Minibinder design against a Rhodococcus DUF6508 domain-containing protein

Target, the DUF6508 domain-containing protein from Rhodococcus: MGTELDDAPFIEAIDAMTPRDWEELRSLVSNLDSYSSSCARDDTAAAEASADLSVVGWAWDFLHDRGLIVPFDWPSWEGKAVLELSDPRPIGHASAADCLRYLTVSVRADRYVVGAFESYVEDGLMGSLLRRLLETTGNAS

Starting binder: MSAKEERFIRIMRRINRLIFLLLLHIIQVLKKKGPGEKEKEKDMRIIEEFIEKILKLIKEALQ

Co-folded model of the target and the binder:
């Protein structure tokens, strides 16, 4: 049997978000999507856009400053592999608490793999995760 | 830095990330005691998916 997951600290972090915080997150997601779309294109404009790391720093600071990176035993969590699966359905069904768990994985992986967090932003997974968080909390609009 | 160099670096970051998480998954699989047949199949399918993604990205990086 795996360790039972405790959602309470994740729900507490979500409940601490203010309407202004949710508004900023919606704007951040829009900018993340623009950034990752630019990274997917293989042309001069895409190269210039991908050199602008301001959105990566914004996402990183937002997650840390608003308390969305909640410590837990992520290396033992079976869900850590789900973020990397080809089928995006697992993210599309993630609970709000699981969204935060995936955010912790993305941030903590950066301790071990240089540029890991940036790569989650570049490939569109960060935008997808945060959009799912907006959906599950009723803050998409 | 050129557009080609930027693309290569982005792909390499994704590859490194995937290798790290694959290794963590393998370690967890190896720690399991008495997994059932369906659990074994799921664990292997995940490994296969990681390897397929990594191979695809290696091909893209070499283009």
């Amino acid at each position: 049997m795996g360790t039972e997951l405790d959602d309470a600290p994740f729900i507490e972090a979500i409940d601490a978000m203010t309407p202004r915080d949710w508004e900023e997150l919606r704007s951040l997601v829009s900018n993340l999507d623009s950034y990752s779309s630019s990274c997917a294109r293989d042309d001069t404009a895409a190269a210039e856009a991908s050199a602008d790391l301001s959105v990566v720093g914004w996402a990183w600071d937002f997650l840390h400053d608003r308390g969305l990176i909640v410590p837990f035993d992520w290396p033992s969590w079976e869900g850590k592999a789900v973020l990397e699966l080809s089928d995006p359905r697992p993210i599309g069904h993630a609970s709000a608490a699981d969204c935060l768990r995936y955010l912790t994985v993305s941030v903590r992986a950066d301790r071990y793999v240089v540029g890991a967090f940036e790569s989650y932003v570049e490939d569109g997974l960060m935008g997808s995760l945060l959009r799912r968080l907006l959906e599950t909390t009723g803050n998409a609009s | 830095m050129s557009a080609k160099e930027e693309r290569f670096i982005r792909i390499m970051r994704r590859i490194n990330r995937l290798i790290f998480l694959l290794l963590l998954h393998i370690i967890q699989v190896l720690k399991k005691k008495g997994p059932g047949e369906k659990e074994k199949e799921k664990d292997m399918r995940i490994i296969e998916e990681f390897i397929e993604k990594i191979l695809k990205l290696i091909k893209e990086a070499l283009q």

All structures and binding outcomes here were predicted by computation, and none was measured.

The binder was modified through L21→M, and its predicted affinity for the target rose. L21, on helix 1, had packed against the target's E84, and methionine kept that contact while also reaching K80. Its longer, flexible side chain may have lain better along the nonpolar stems of these charged residues. Elsewhere, the binder's R17 gained packing on E84 and its I46 on A81, while its F20 lost contact with A109. This variant became the template, the design on which further edits were made.

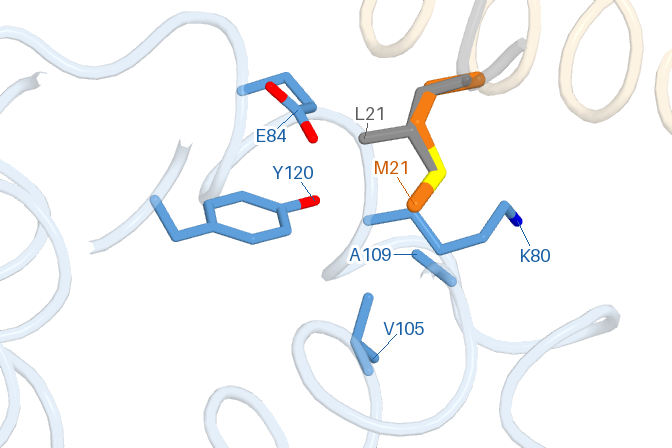
L21→M near the target's K80 and E84, with the old side chain in gray, the new one in orange and target residues in blue. Dashes in these pictures mark polar contacts in a single prediction; the discussion ignores those that don't recur across predictions.

Given R17→E, K32→R and I46→Y, the binder was expected to bind far worse. No reliable complex was modelled. In the template, R17 had formed salt bridges with the target's E84 and D123 and hydrogen-bonded to S119, the loop residue K32 had paired with E78, and I46 had rested on A81. Placing a negative charge between acidic residues was the likeliest cause, though the edits were not separated.

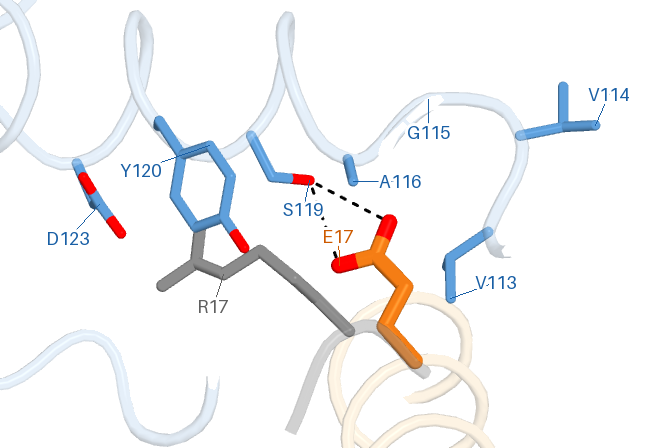
R17→E with the target's S119, Y120 and D123.

For R13→A, L24→A and K53→G, the prediction was a large loss of affinity. The binder's placement became uncertain. R13 had paired with the target's E118 and E122, L24 had packed on W74 and K80, and K53 had hydrogen-bonded to the backbone of E84. Such small replacements could supply none of these interactions, and glycine may also have loosened helix 2.

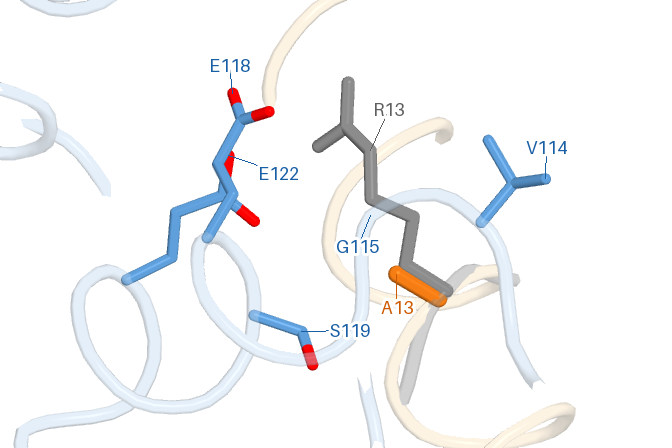
R13→A, overlaid on the template's pose, with the target's G115, E118 and E122.

With R13→K, E49→L and F50→Y, the binder's computed affinity rose. K13 kept the salt bridges to the target's E118 and E122 but no longer packed on G115. On helix 2, L49 touched the target's L85 as glutamate had, while Y50 retained L85 and gave up A81 and E84. The binder also lost R17's packing on E84 and K32's salt bridge to E78. Shedding a negative charge near an acidic surface may have helped, but no single edit could be credited. All three were carried into the new template.

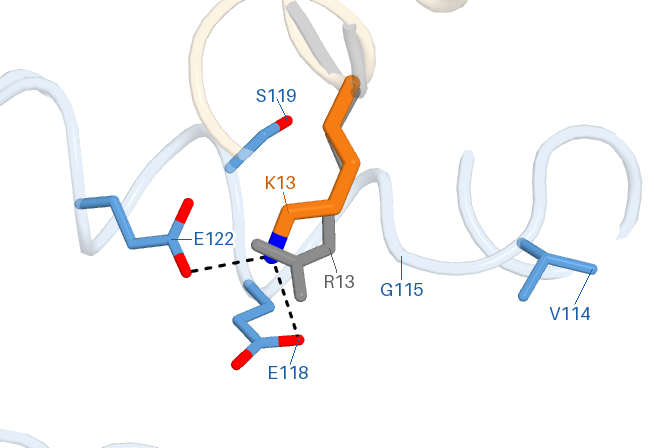
R13→K with the target's G115, E118 and E122.

A variant given R7→N, L18→D and K53→Y was predicted to bind far worse. It had no dependable docked position. The edits removed the charge with which R7 had paired with the target's D42 and the amine with which K53 had bonded to the backbone of E84. They also put an acid where L18 had packed on E84, plausibly adding repulsion.

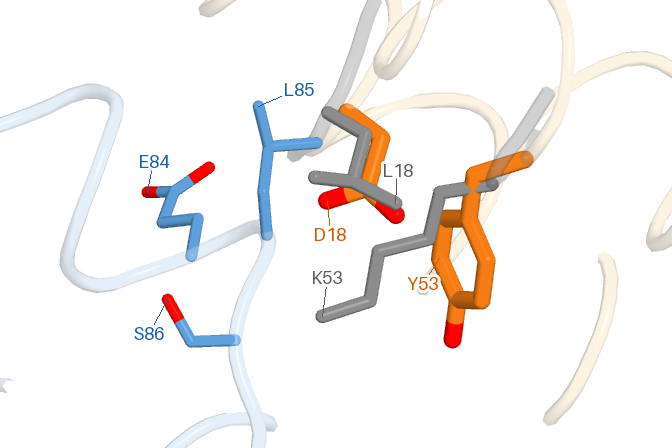
K53→Y and L18→D with the target's E84, L85 and S86.

The combination of R17→Q, F20→I and L49→F brought a steep predicted loss of affinity. The complex could not be modelled with confidence. Glutamine could hydrogen-bond but lacked the charge for R17's salt bridges, and isoleucine lacked the flat ring that F20 had set among the target's W74, A109, Y112 and V113. Either could have mattered, as could the added bulk beside the target's L85.

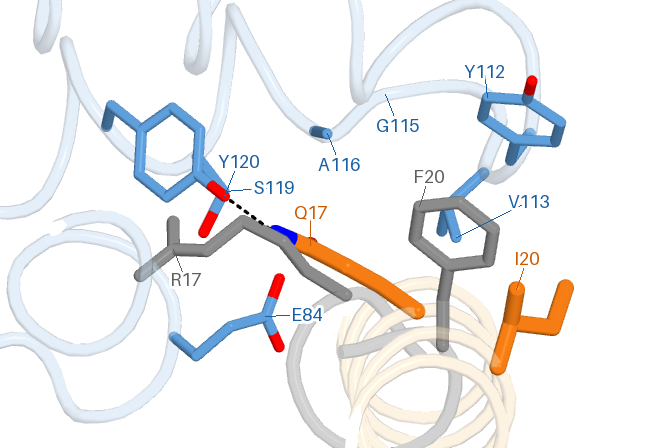
R17→Q and F20→I with the target's E84, Y112, V113 and S119.

After the edits F20→L, Q28→N and L49→H, modelled affinity fell sharply. No convincing binding arrangement emerged. Leucine offered less surface to the target's hydrophobic patch around W74, and asparagine may have been too short to reproduce Q28's packing on P75 and hydrogen bond to S76. Histidine put a polar ring beside the target's L85. Their separate effects remained unknown.

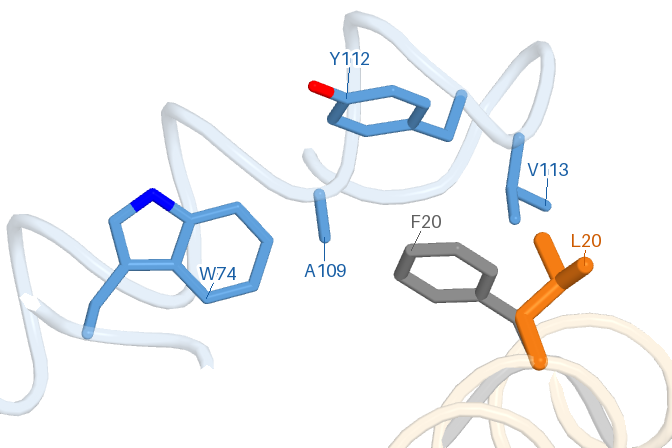
F20→L, overlaid on the template's pose, with the target's W74, A109, Y112 and V113.

Given R14→E alone, the binder was expected to bind worse. R14, on helix 1, had packed on the target's D123 and formed a salt bridge with it. Glutamate instead brought a like charge close to D123, so attraction presumably became repulsion. The binder's R7 also lost its packing on D42, and its Y50 gained contact with A81.

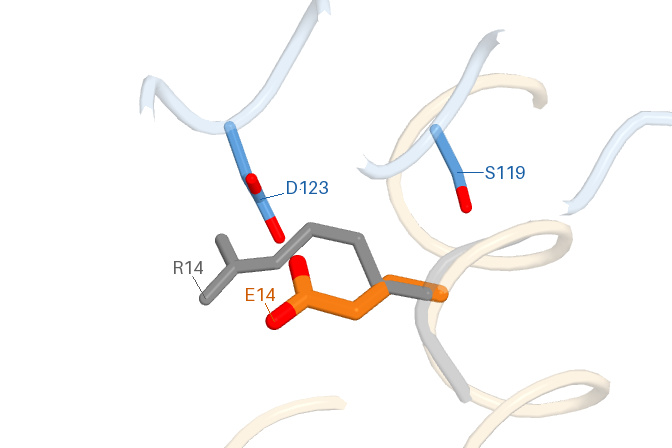
R14→E with the target's S119 and D123.

For F20→Q, the predicted outcome was a large loss of affinity. This one edit left the binder without a reliable placement. A polar amide probably could not replace the ring that had nestled against the target's W74, A109, Y112 and V113, which suggested that this hydrophobic contact anchored helix 1.

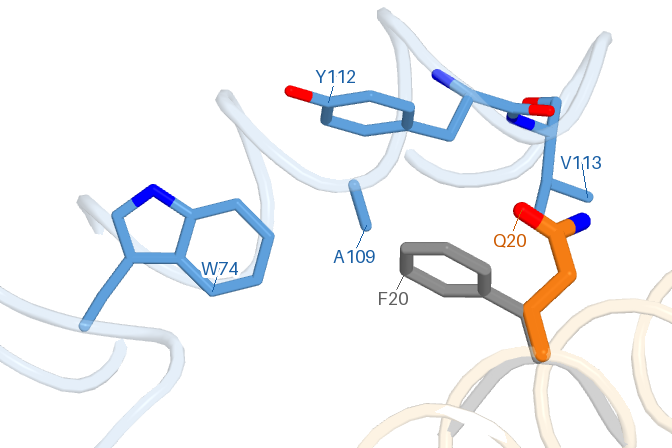
F20→Q, overlaid on the template's pose, with the target's W74, A109, Y112 and V113.

The binder was altered through R14→K, Y50→F and L62→K, and its predicted affinity held about steady. K14 preserved the salt bridge to the target's D123, though not the packing, consistent with charge being the main need there. F50 regained A81 and E84 alongside L85, and the binder's N16 came to touch V113. Position 62 had no stable target contact with either residue. The template was kept.

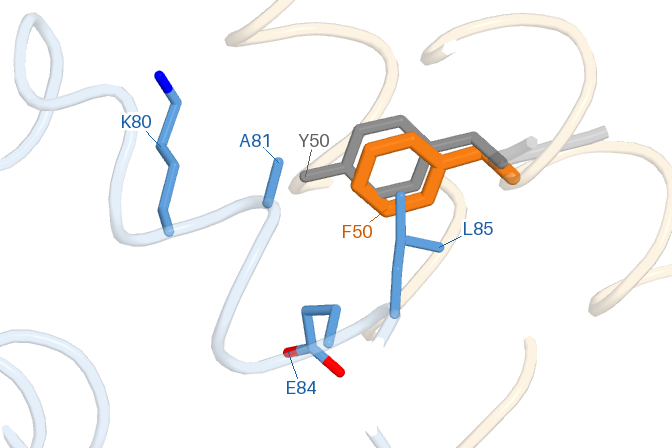
Y50→F with the target's A81, E84 and L85.

With L49→N, the binder was predicted to bind much as before. Asparagine packed on the target's L85 as leucine had, and the binder's E6 picked up contact with A47. Position 49 therefore did not seem to require a hydrophobic side chain. The edit was not carried forward.

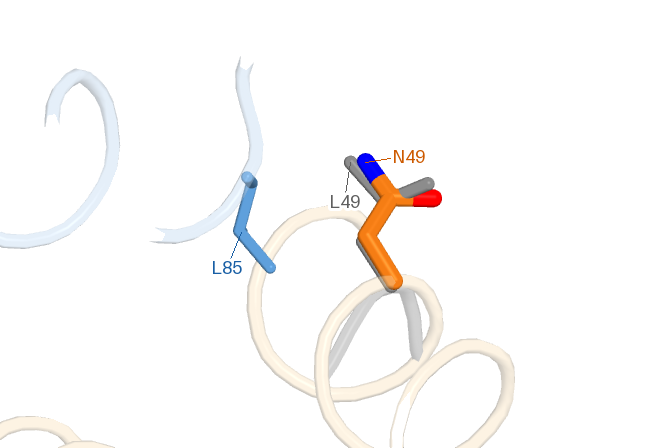
L49→N beside the target's L85.

For K4→V, the prediction was essentially no change in affinity. K4, near the start of helix 1, had only grazed the target's D42, and valine made no lasting contact, so there was probably little to lose. Farther along, the binder's K13 gained packing on G115. The template retained K4.

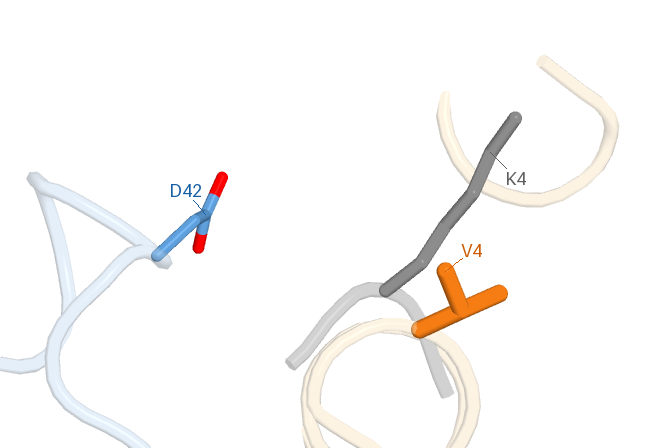
K4→V near the target's D42.

Through Y50→W, the binder gained a larger ring, and its computed affinity stayed about level. Tyrosine had touched only the target's L85, whereas tryptophan also covered K80, A81 and E84. The binder's M21 reached V105 and A109, its K32 replaced K42 as the partner of E78, and its L49 lost L85. The broader contact brought no clear predicted benefit, and Y50 stayed.

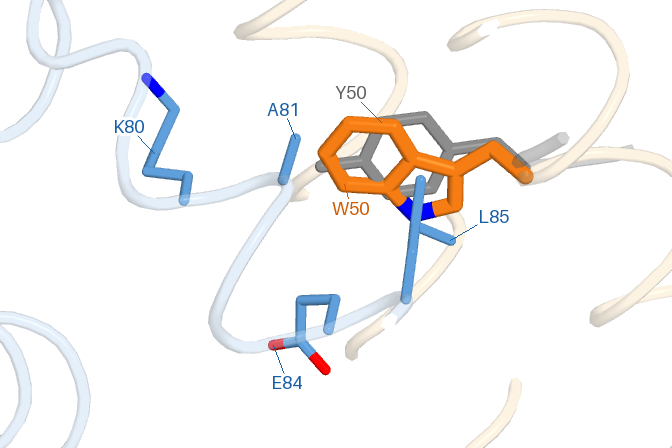
Y50→W with the target's K80, A81, E84 and L85.

Given L24→Y, the binder was expected to bind far worse. Leucine had packed on the target's W74 and K80. Tyrosine still touched W74 but exchanged K80 for P75. The larger, stiffer ring may have fitted poorly in leucine's space, although this modest shift in contacts did not by itself explain so large a drop.

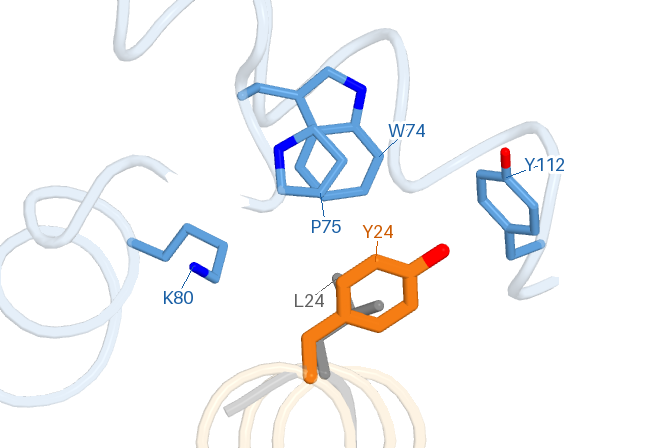
L24→Y with the target's W74, P75 and K80.

The set R7→K, R10→K and R17→Y gave a large predicted loss of affinity. Where the binder sat could no longer be established. The lysines kept their charge, but might not have matched R7's contact with the target's D42 or R10's packing on E122 and hydrogen bond to the backbone of C39. The stronger suspect was tyrosine, which could not form R17's salt bridges.

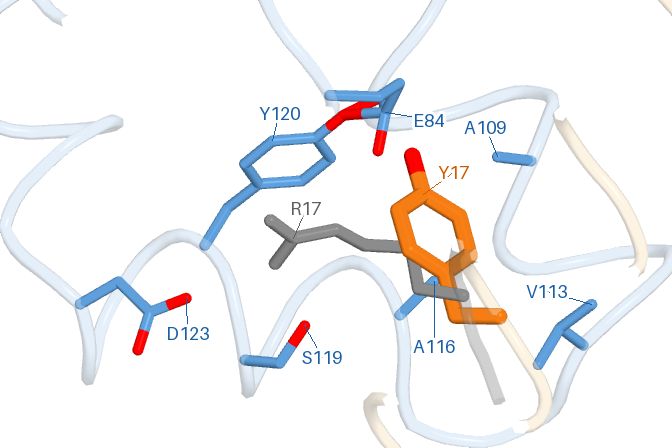
R17→Y with the target's E84, S119, Y120 and D123.

The binder was modified through L18→N, and its modelled affinity dropped steeply. No trustworthy complex resulted. L18 had packed only on the target's E84, too limited a contact to account for this. Since asparagine is neutral, repulsion could not be the common explanation for this variant and the one containing L18→D. Leucine may instead have stabilized helix 1 or its packing within the binder.

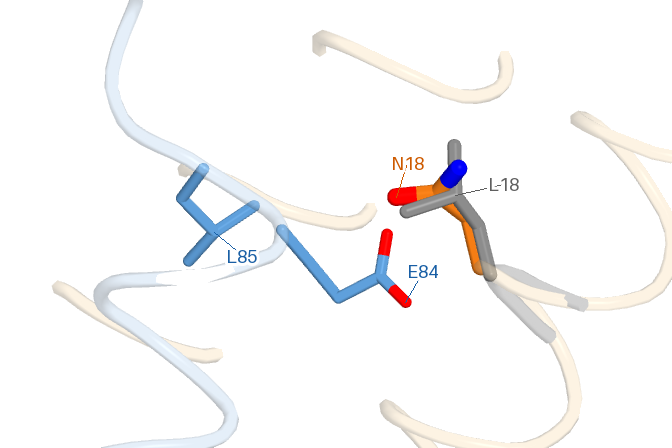
L18→N, overlaid on the template's pose, with the target's E84 and L85.

If given R17→D, the binder was predicted to bind far worse. Its docking became unreliable with this edit alone. Arginine had linked the target's E84 and D123, hydrogen-bonded to the side chain and backbone of S119, and packed on Y120. Short, negative aspartate presumably lost that network and was repelled by the acids around it.

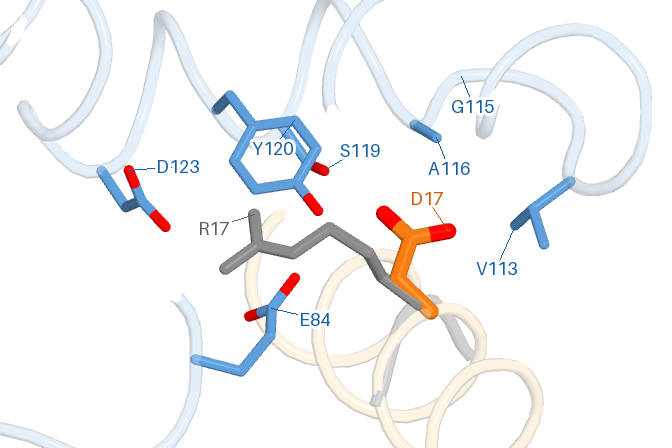
R17→D, overlaid on the template's pose, with the target's E84, S119, Y120 and D123.

For R17→K, F20→D and L24→Y, the predicted outcome was a severe loss of affinity. The model settled on no credible complex. Aspartate put a charge where F20 had met the target's hydrophobic patch, and L24→Y, beside W74, had already been costly in prediction on its own. This variant therefore could not show whether lysine would serve in place of R17.

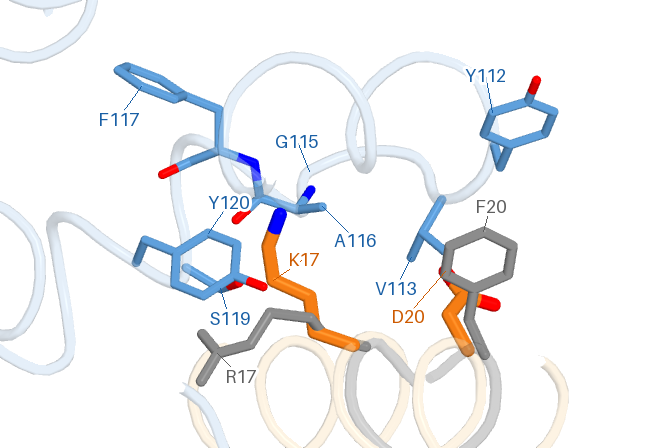
R17→K and F20→D, overlaid on the template's pose, with the target's Y112, V113, S119 and Y120.

With R10→Y, R14→Y and I46→M, computed affinity fell sharply. The binder again lacked a well-defined position. The tyrosines removed positive charge from beside the target's E122 and D123, along with the arginine that had bonded to the backbone of C39. This seemed more consequential than replacing I46 against the target's A81, but the effects were not isolated.

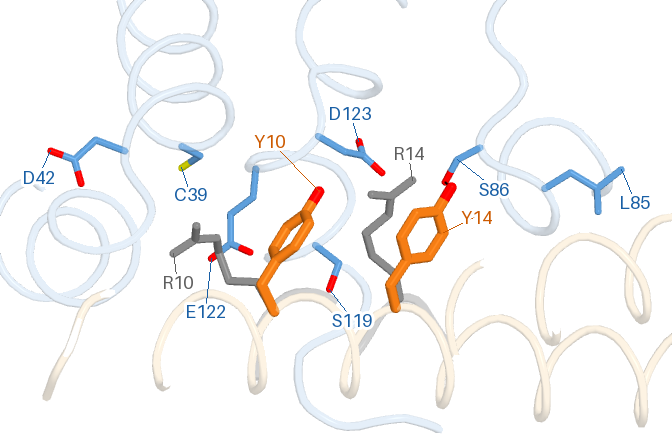
R10→Y and R14→Y with the target's C39, E122 and D123.

The best design overall was the template carrying R13→K, L21→M, E49→L and F50→Y. It was predicted to bind far better than the starting binder, with a confidently modelled interface.

Final binder: MSAKEERFIRIMKRINRLIFMLLLHIIQVLKKKGPGEKEKEKDMRIIELYIEKILKLIKEALQ

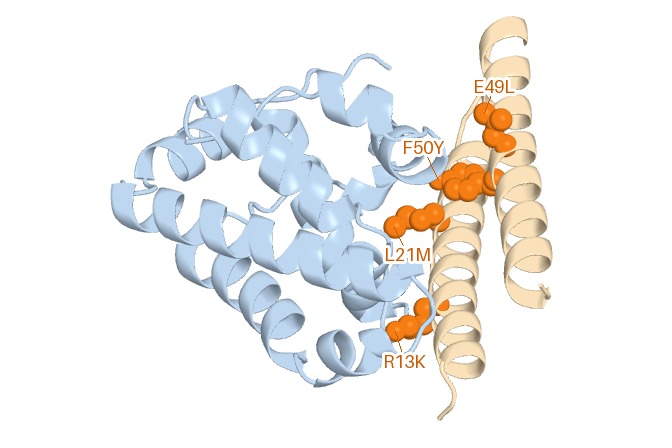
The whole final complex, with the target in pale blue, the binder in pale orange and side chains that differ from the start as orange spheres.

The predictions favored a binder whose helix 1 presented positive charges to the target's acidic residues: R7 to D42, R10 near C39 and E122, K13 to E118 and E122, R14 to D123, and R17 between E84 and D123. Lysine was accommodated at 13 and 14 in combined variants. Every variant replacing R17 fared far worse, though only aspartate was tried alone. Farther along the helix, the predictions favored phenylalanine at 20 against the target's W74, A109, Y112 and V113, leucine at 18 and 24, and methionine at 21 against K80 and E84.

The binder's Q28 and K53 supplied hydrogen bonds to the target's S76 and E84 backbone, but their importance was not tested separately. Around the target's L85, helix 2 was more permissive, accepting leucine or asparagine at 49 and several aromatic rings at 50. The predictions weighed against acids at binder positions 14 and 17, polar replacements at 18 and 20, and tyrosine at 24.